# Editing an antibody Fv against phosphoribosylglycinamide formyltransferase

Our target is phosphoribosylglycinamide formyltransferase from Bacillales: MENMFENDSDVILEKLRAICLALPEAVELIDGFGHNTFKVNGKSFVISGESDKGFRLSFKSDRKTQEFLLHNDYFFRTPYIGQHGWVSIQNPAGEQWDELTGLIQEAYLRAAPKRLVKQWMESREKE

Our first working design is this Fv, with VH and VL each numbered sequentially: VH: EVTLKESGPALVKPTQTLTLTCTFSGFSLSTAQAMAGWIRQPPGKALEWLANIDDEGIEFYNPSLKNRLTISKDTSKNQVVLTMTNMDPVDTATYYCARPENGGVAVWGQGTMVTVSS VL: DIQMTQSPSSLSASVGDRVTITCLASEDGYNSVAWYQQKPGKAPKLLIYAASTLQSGVPSRFSGSGSGTDYTLTISSLQPEDFATYYCQQNVQIIFTFGGGTKVEIK

Predicted complex (target, then binder):
């Protein structure tokens, strides 16, 4: 998509869907706040939607990794749930998507049941 | 046919703690994306959101009241509980149980009037 | 904090009139705005969510519009059952903030 100004949120959401829904048994749902949430086994690993500063992408991390990520100016502690290791970014740009893909996969593995974590680890051995 | 029913005291003295219970019927709080919450309305005044709790048990609070509020749920009883500490006469209001969905409150309870006076 | 300034606070109208109620957000609402109808002694009823999406079962004479900080609820042809108080609500920043309400009375 060449025209980012008028469809920035749509483009970001489509990229996010491509990453999240490729993960085994991940589903997209709309939460009570109207956010696009991505879950596996009933647990959210990514939350996304419009915010007061643009389109927000949030992913589940742990407190140690969160502290490391927050050294980057474009990451911030997710409001209300950041105490649970969530990290946010506003309006992710094209150059950030490789890093975000890895972080989203880690978030998925944190939420996924043991069976799917094992499947993931086995699929990585073939790559 | 989702219905929400509030229960709790109609009268509370200043400084006491209010505990309200909402019972869901026709809908399980274990359902994916099931969110429940509380909203109040002082007589003749605007609606004020208090708290939400989602299907994963994450609690969300009105920042101006968060030190006074606790929301919890008991999925075995299909109930959501609000506790509000240090009640004051300005907290006199109708308290509504709510089901937020898609960024709006799709289902409301009938409301329960709570009066705070000596 | 986000604040919602709703206007007018009250209005009088006749059956058949076009009614417009506005809500100004203190910060960009990003189309995360809902509208409610409340009749005396009753709980509010959701009319519109996501700024312009009509809730199931709500008559098509109700519509929502707006972007940025300005949002509008329109009733295209007021009916007798539409005399009520209307509230807007925003949910940006993972909080719900309500406007002060607009009372629509029969003239």

Every structure and binding effect here is a computed prediction, and none is an experimental measurement.

## VH p.Asn102Val/p.Gly103Tyr and VL p.Tyr30Lys/p.Phe96Met

We begin with VH Asn102 and Gly103, which hydrogen-bond backbone to backbone with target Asp31 and Gly32. VL Tyr30 lies against target Glu50, Ser51 and Gly54, and VL Phe96 against target Phe33.

Predicted binding is greatly reduced. The mutant cannot be placed reliably on the target, so we cannot tell which edit is responsible.

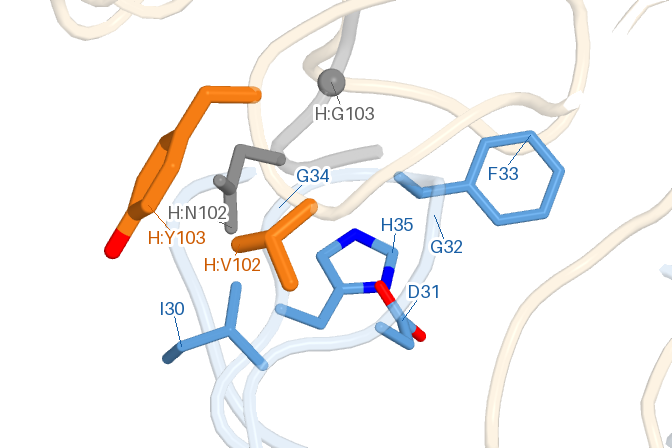
VH p.Asn102Val/p.Gly103Tyr is overlaid on the earlier pose, with old side chains gray, new ones orange and target Ile30 through His35 blue. The close-ups each come from a single predicted structure, whose polar contacts are dashed; some don't hold up in repeat predictions, and the text doesn't count them.

## VH p.Gln33Gly

In CDR-H1, VH Gln33 rests on target Leu29, Ile30 and Asp31 and hydrogen-bonds to Thr37 and Lys39. Glycine removes that side chain altogether.

Predicted affinity is higher, and this becomes the working design. Gly33 only grazes the target, so its contacts do not explain the gain. Perhaps glutamine crowds the target strand, or glycine lets the loop settle more comfortably.

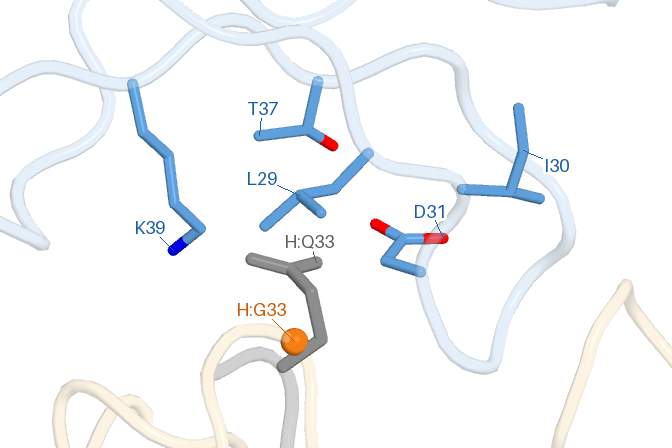
VH p.Gln33Gly appears beside target Leu29, Asp31, Thr37 and Lys39.

## VH p.Glu56Asp

Now we shorten a CDR-H2 acid by one methylene. VH Glu56 forms a salt bridge with target Lys39, touches Lys43 and hydrogen-bonds to Ser44 through both its backbone and side chain.

This mutant is a much poorer predicted binder. Asp56 keeps target Lys43 and the Ser44 backbone but loses the salt bridge and the serine hydroxyl. The charge is the same, so reach is the likely problem.

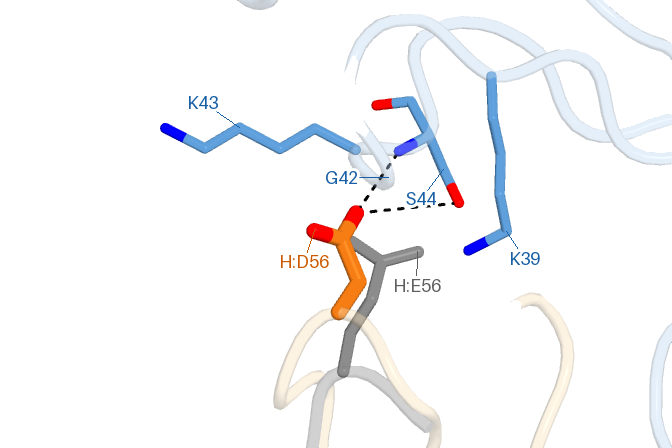
VH p.Glu56Asp faces target Lys39, Lys43 and Ser44.

## VL p.Asn91Met/p.Ile94Phe

Over in CDR-L3, VL Asn91 hydrogen-bonds to the backbone of target Phe33, while VL Ile94 sits among target Phe33, His35 and Tyr80.

The modelled interface improves greatly, and we carry both edits forward. VL Met91 meets target Phe33 and His35. VL Phe94 keeps isoleucine's partners and adds target Thr78, Pro79 and Ile81. The ring plausibly fills this largely hydrophobic patch better, although we cannot credit either edit alone.

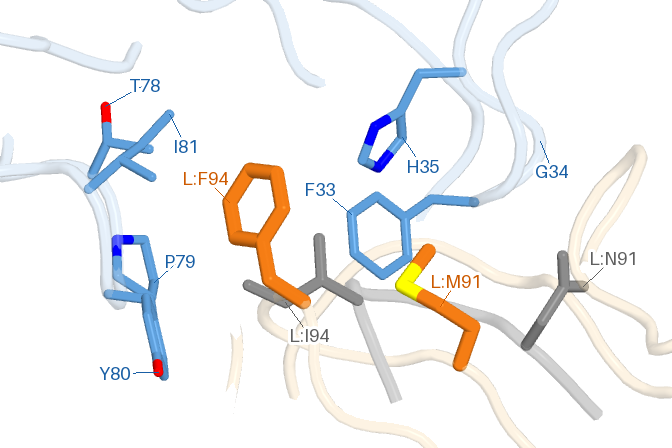
VL p.Asn91Met/p.Ile94Phe is shown with target Phe33, His35 and Thr78 through Ile81.

## VH p.Phe60Val and VL p.Phe96Met

Here we replace two aromatic rings. VH Phe60 covers target Phe33, Tyr80 and Ile81, and VL Phe96 also leans on target Phe33.

Predicted affinity is far lower. Neither replacement holds a lasting contact, and the backbone of VH Tyr61 loses its hydrogen bond to target Tyr80. The enclosure around target Phe33 probably loosens.

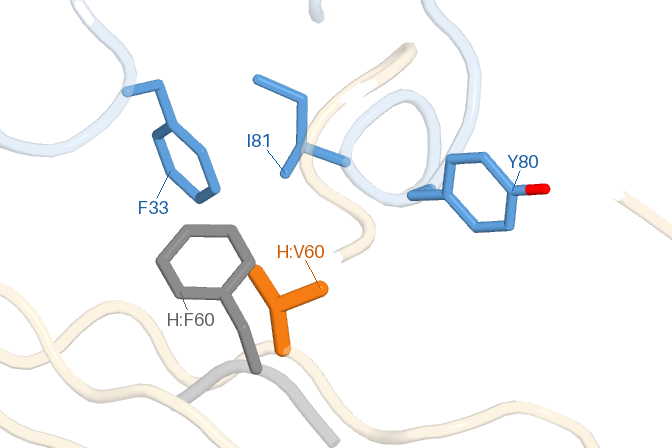
VH p.Phe60Val is drawn with target Phe33, Tyr80 and Ile81.

## VH p.Phe60Leu

Suppose we change only VH Phe60, offering leucine to its target partners Phe33, Tyr80 and Ile81.

We expect a much weaker binder. Leu60 reaches only target Phe33, and the VH Tyr61 hydrogen bond again disappears. Being hydrophobic is apparently insufficient without the ring's span.

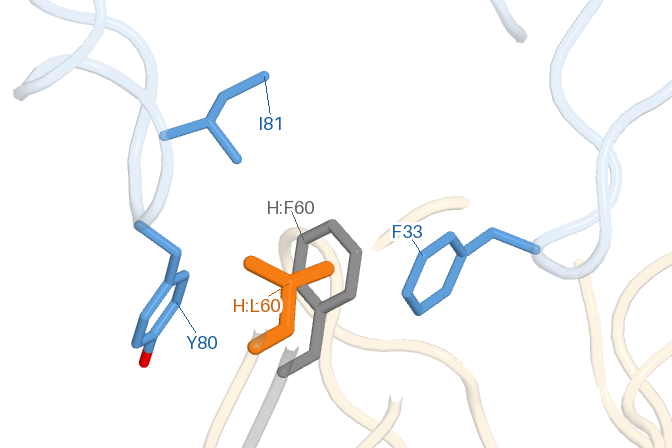
VH p.Phe60Leu sits beside target Phe33, Tyr80 and Ile81.

## VH p.Pro100Asn/p.Asn102Ser and VL p.Met91Val/p.Gln93Met

VH Pro100 touches target Gly32, and VH Asn102 engages target Ile30 and Asp31. VL Met91 contacts target Phe33 and His35, and VL Gln93 target Pro79.

Predicted binding is reduced. VL Met93 gains target His35, Arg56 and Tyr80, but VH Ser102 gives up target Ile30, and VL Val91 target His35. The packing lost by the smaller side chains may outweigh the gains.

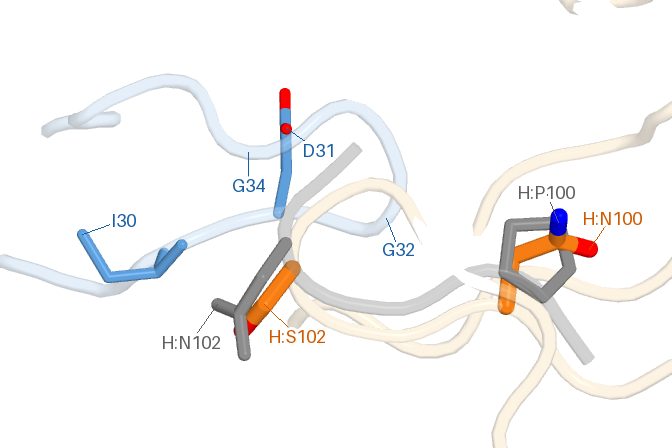
VH p.Pro100Asn/p.Asn102Ser appears with target Ile30, Asp31 and Gly32.

## VH p.Tyr61Asn and VL p.Gly29His/p.Ser32Gln/p.Phe96Gln

VH Tyr61 bonds to target Tyr80 through its backbone. VL Gly29 and Ser32 merely brush the target, while VL Phe96 rests on target Phe33.

The result is a poorer predicted binder. VH Asn61 preserves the backbone bond and VL His29 meets target Asp52, but VL Gln96 disengages. Putting a polar amide where a ring met target Phe33 is one plausible cost.

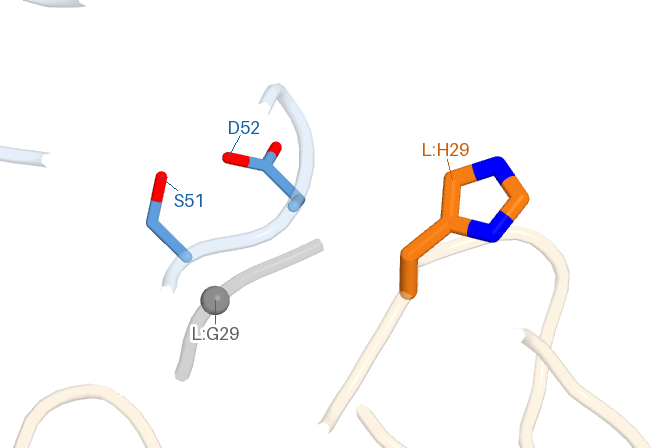
VL p.Gly29His is shown near target Ser51 and Asp52, with the old binder overlaid on the new pose.

## VH p.Phe60Val

Now valine alone replaces VH Phe60, the ring against target Phe33, Tyr80 and Ile81.

The modelled interface deteriorates sharply. Val60 scarcely reaches target Phe33, so this edit is damaging even with VL Phe96 intact. As with leucine, the side chain seems too small to bridge the patch.

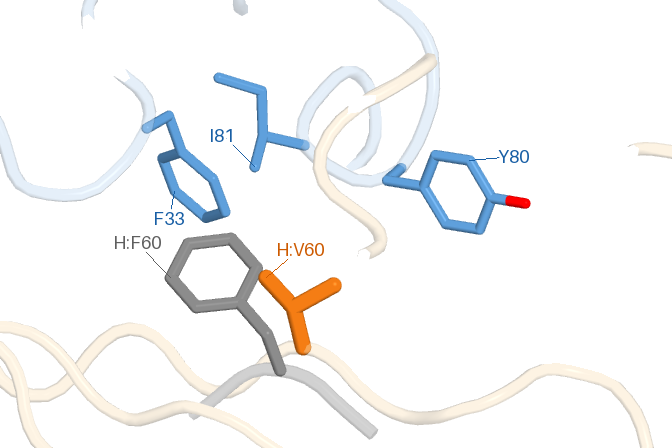
VH p.Phe60Val faces target Phe33, Tyr80 and Ile81.

## VL p.Gln93Met

VL Gln93 lies against target Pro79. Methionine offers similar length without the amide.

Predicted affinity is much lower. Met93 only skims target Tyr80, and CDR-L1 shifts, with VL Asp28 losing its backbone bond to target Asp52. The same methionine makes broader contact in the earlier combination, so its fit probably depends on its neighbours.

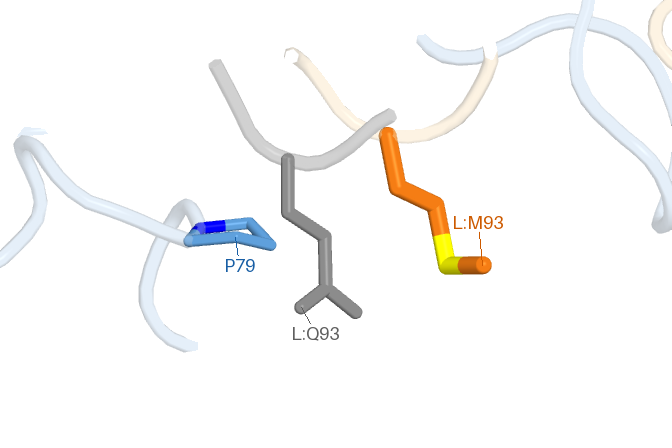
VL p.Gln93Met is drawn beside target Pro79.

## VH p.Ala32Lys/p.Asp55Thr and VL p.Asp28Glu/p.Asn31Arg

VH Ala32 grazes target Leu29, and VH Asp55 forms a salt bridge with target Lys39. VL Asp28 and Asn31 make backbone hydrogen bonds to target Asp52 and Glu50, respectively.

This mutant is expected to be a far weaker binder. The salt bridge and those hydrogen bonds vanish, although VL Arg31 still touches target Glu50. Any of these polar losses could contribute.

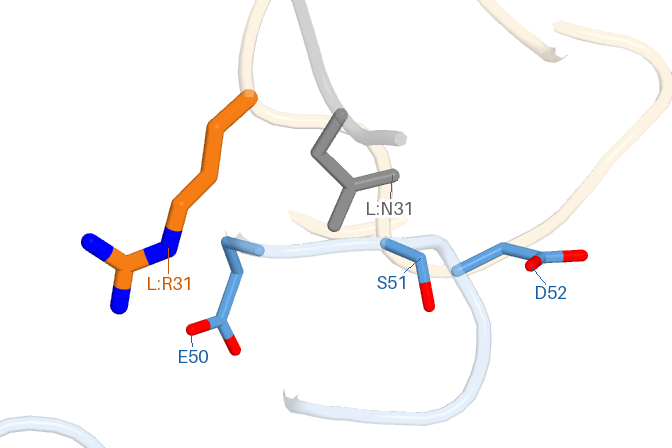
VL p.Asn31Arg appears with target Glu50, Ser51 and Asp52.

## VH p.Asn52Tyr and VL p.Gly29Ile

Next we enlarge two lightly engaged residues: VH Asn52, near target Phe33, and VL Gly29, near target Glu50 through Asp52.

Predicted binding is severely reduced. Neither new side chain finds a stable partner, and CDR-L1 contacts rearrange. The added bulk may distort the loops.

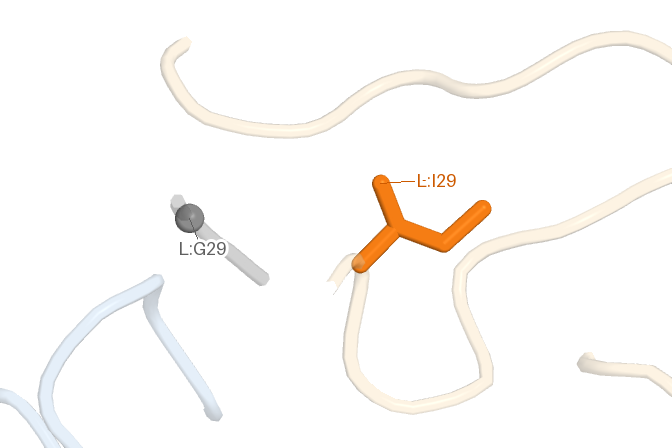
VL p.Gly29Ile is shown with the old binder overlaid on the new pose and no target residue near enough to draw.

## VL p.Tyr30Lys

In the working design, VL Tyr30 lies against target His35, Ser48, Gly49 and Arg56 and hydrogen-bonds to Ser58.

With lysine, predicted affinity is lower. Lys30 touches only target Glu50, without forming a salt bridge. A slender chain presumably cannot replace the ring's broad surface.

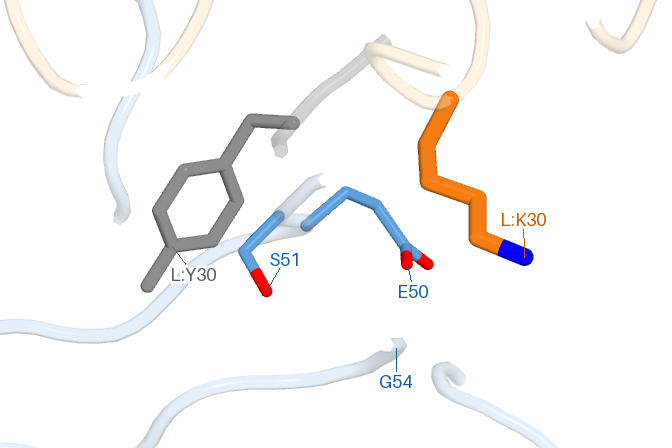
VL p.Tyr30Lys is seen near target Glu50, Ser51 and Gly54, with the old binder overlaid on the new pose.

## VH p.Glu56Ala/p.Glu101Pro and VL p.Asn31His/p.Phe94Leu

VH Glu56 holds target Lys39 and Ser44, while VH Glu101 brushes target Asp31 and Gly32. VL Asn31 bonds to target Glu50, and VL Phe94 occupies the patch around target Phe33 and Tyr80.

We get a far poorer predicted binder, with no trustworthy placement to inspect. Removing a polar anchor and an aromatic one together may be too much.

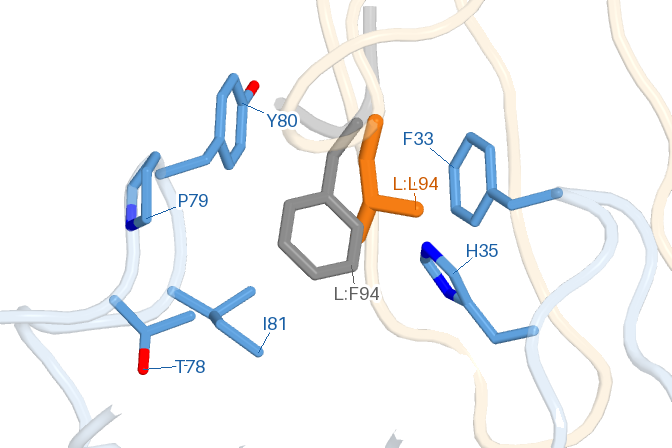
VL p.Phe94Leu is overlaid on the earlier pose among target Phe33, His35 and Thr78 through Ile81.

## VH p.Met35Val/p.Ile58Leu and VL p.Met91Asn/p.Gln93Leu

VH Met35 contacts target Gly32 and Phe33, whereas VH Ile58 has no regular partner. VL Met91 touches target Phe33 and His35, and VL Gln93 target Pro79.

Predicted binding is improved, and all four edits enter the working design. VH Val35 keeps methionine's partners, and VH Leu58 grazes target Ile81 and His84. The restored VL Asn91 bonds to the target Phe33 backbone. VL Leu93 covers target Pro79 and Tyr80, with a backbone bond to His35.

VH Gly33 and Asn102 also gain backbone bonds to target Gly32. That target loop may be better seated, though no single edit can claim the gain.

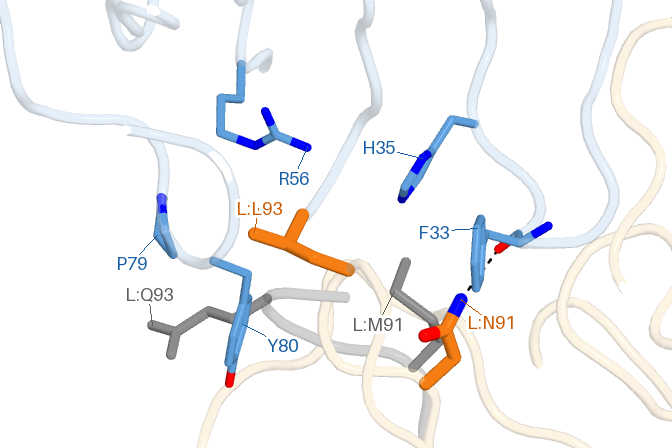
VL p.Met91Asn/p.Gln93Leu appears with target Phe33, His35, Pro79 and Tyr80.

## VH p.Val35Phe/p.Pro100Tyr/p.Glu101Asp and VL p.Phe94Leu

Around target Gly32, VH Val35 packs closely, Pro100 touches lightly and Glu101 makes a backbone bond. VL Phe94 contacts target Phe33, His35, Tyr80 and Ile81.

Predicted affinity is far lower, and no dependable pose emerges. The new VH rings may crowd the target loop, while VL Leu94 may underfill its patch.

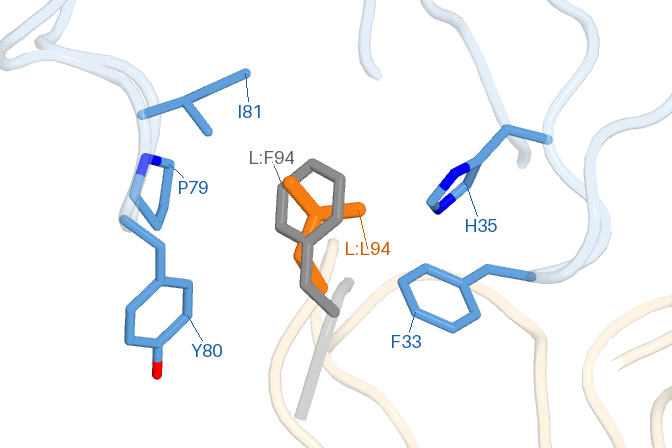
VL p.Phe94Leu is drawn with target Phe33, His35, Tyr80 and Ile81.

## What this target wants from a binder

Our best design carries VH p.Gln33Gly/p.Met35Val/p.Ile58Leu and VL p.Gln93Leu/p.Ile94Phe, and is a far better predicted binder than the start: VH: EVTLKESGPALVKPTQTLTLTCTFSGFSLSTAGAVAGWIRQPPGKALEWLANIDDEGLEFYNPSLKNRLTISKDTSKNQVVLTMTNMDPVDTATYYCARPENGGVAVWGQGTMVTVSS VL: DIQMTQSPSSLSASVGDRVTITCLASEDGYNSVAWYQQKPGKAPKLLIYAASTLQSGVPSRFSGSGSGTDYTLTISSLQPEDFATYYCQQNVLFIFTFGGGTKVEIK

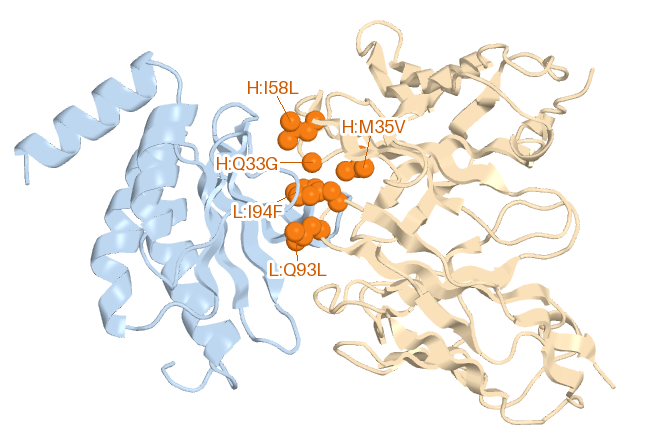
The whole complex shows the target in pale blue and the binder in pale orange, with side chains that differ from the start as orange spheres.

The predictions favor aromatic packing across target Phe33, Tyr80 and Ile81. Phenylalanine at VH 60 is the clearest case, since leucine and valine each fare much worse. VL Phe94 and Leu93 serve the same region, though their support comes only from combined edits.

At target Gly32 and Phe33, they favor room for backbone hydrogen bonds: glycine at VH 33, a modest hydrophobic residue at VH 35, the backbone of VH 101 to 103 close by, and the amide of VL Asn91. At target Lys39, they favor the acids VH Asp55 and Glu56, with glutamate's length also reaching the hydroxyl of target Ser44.

They disfavor shortening that glutamate, trimming the rings around target Phe33, and combinations that add bulk beside that loop. As lone edits, methionine at VL 93 and lysine at VL 30 are also disfavored, although VL Tyr30 is not among the best design's main contacts.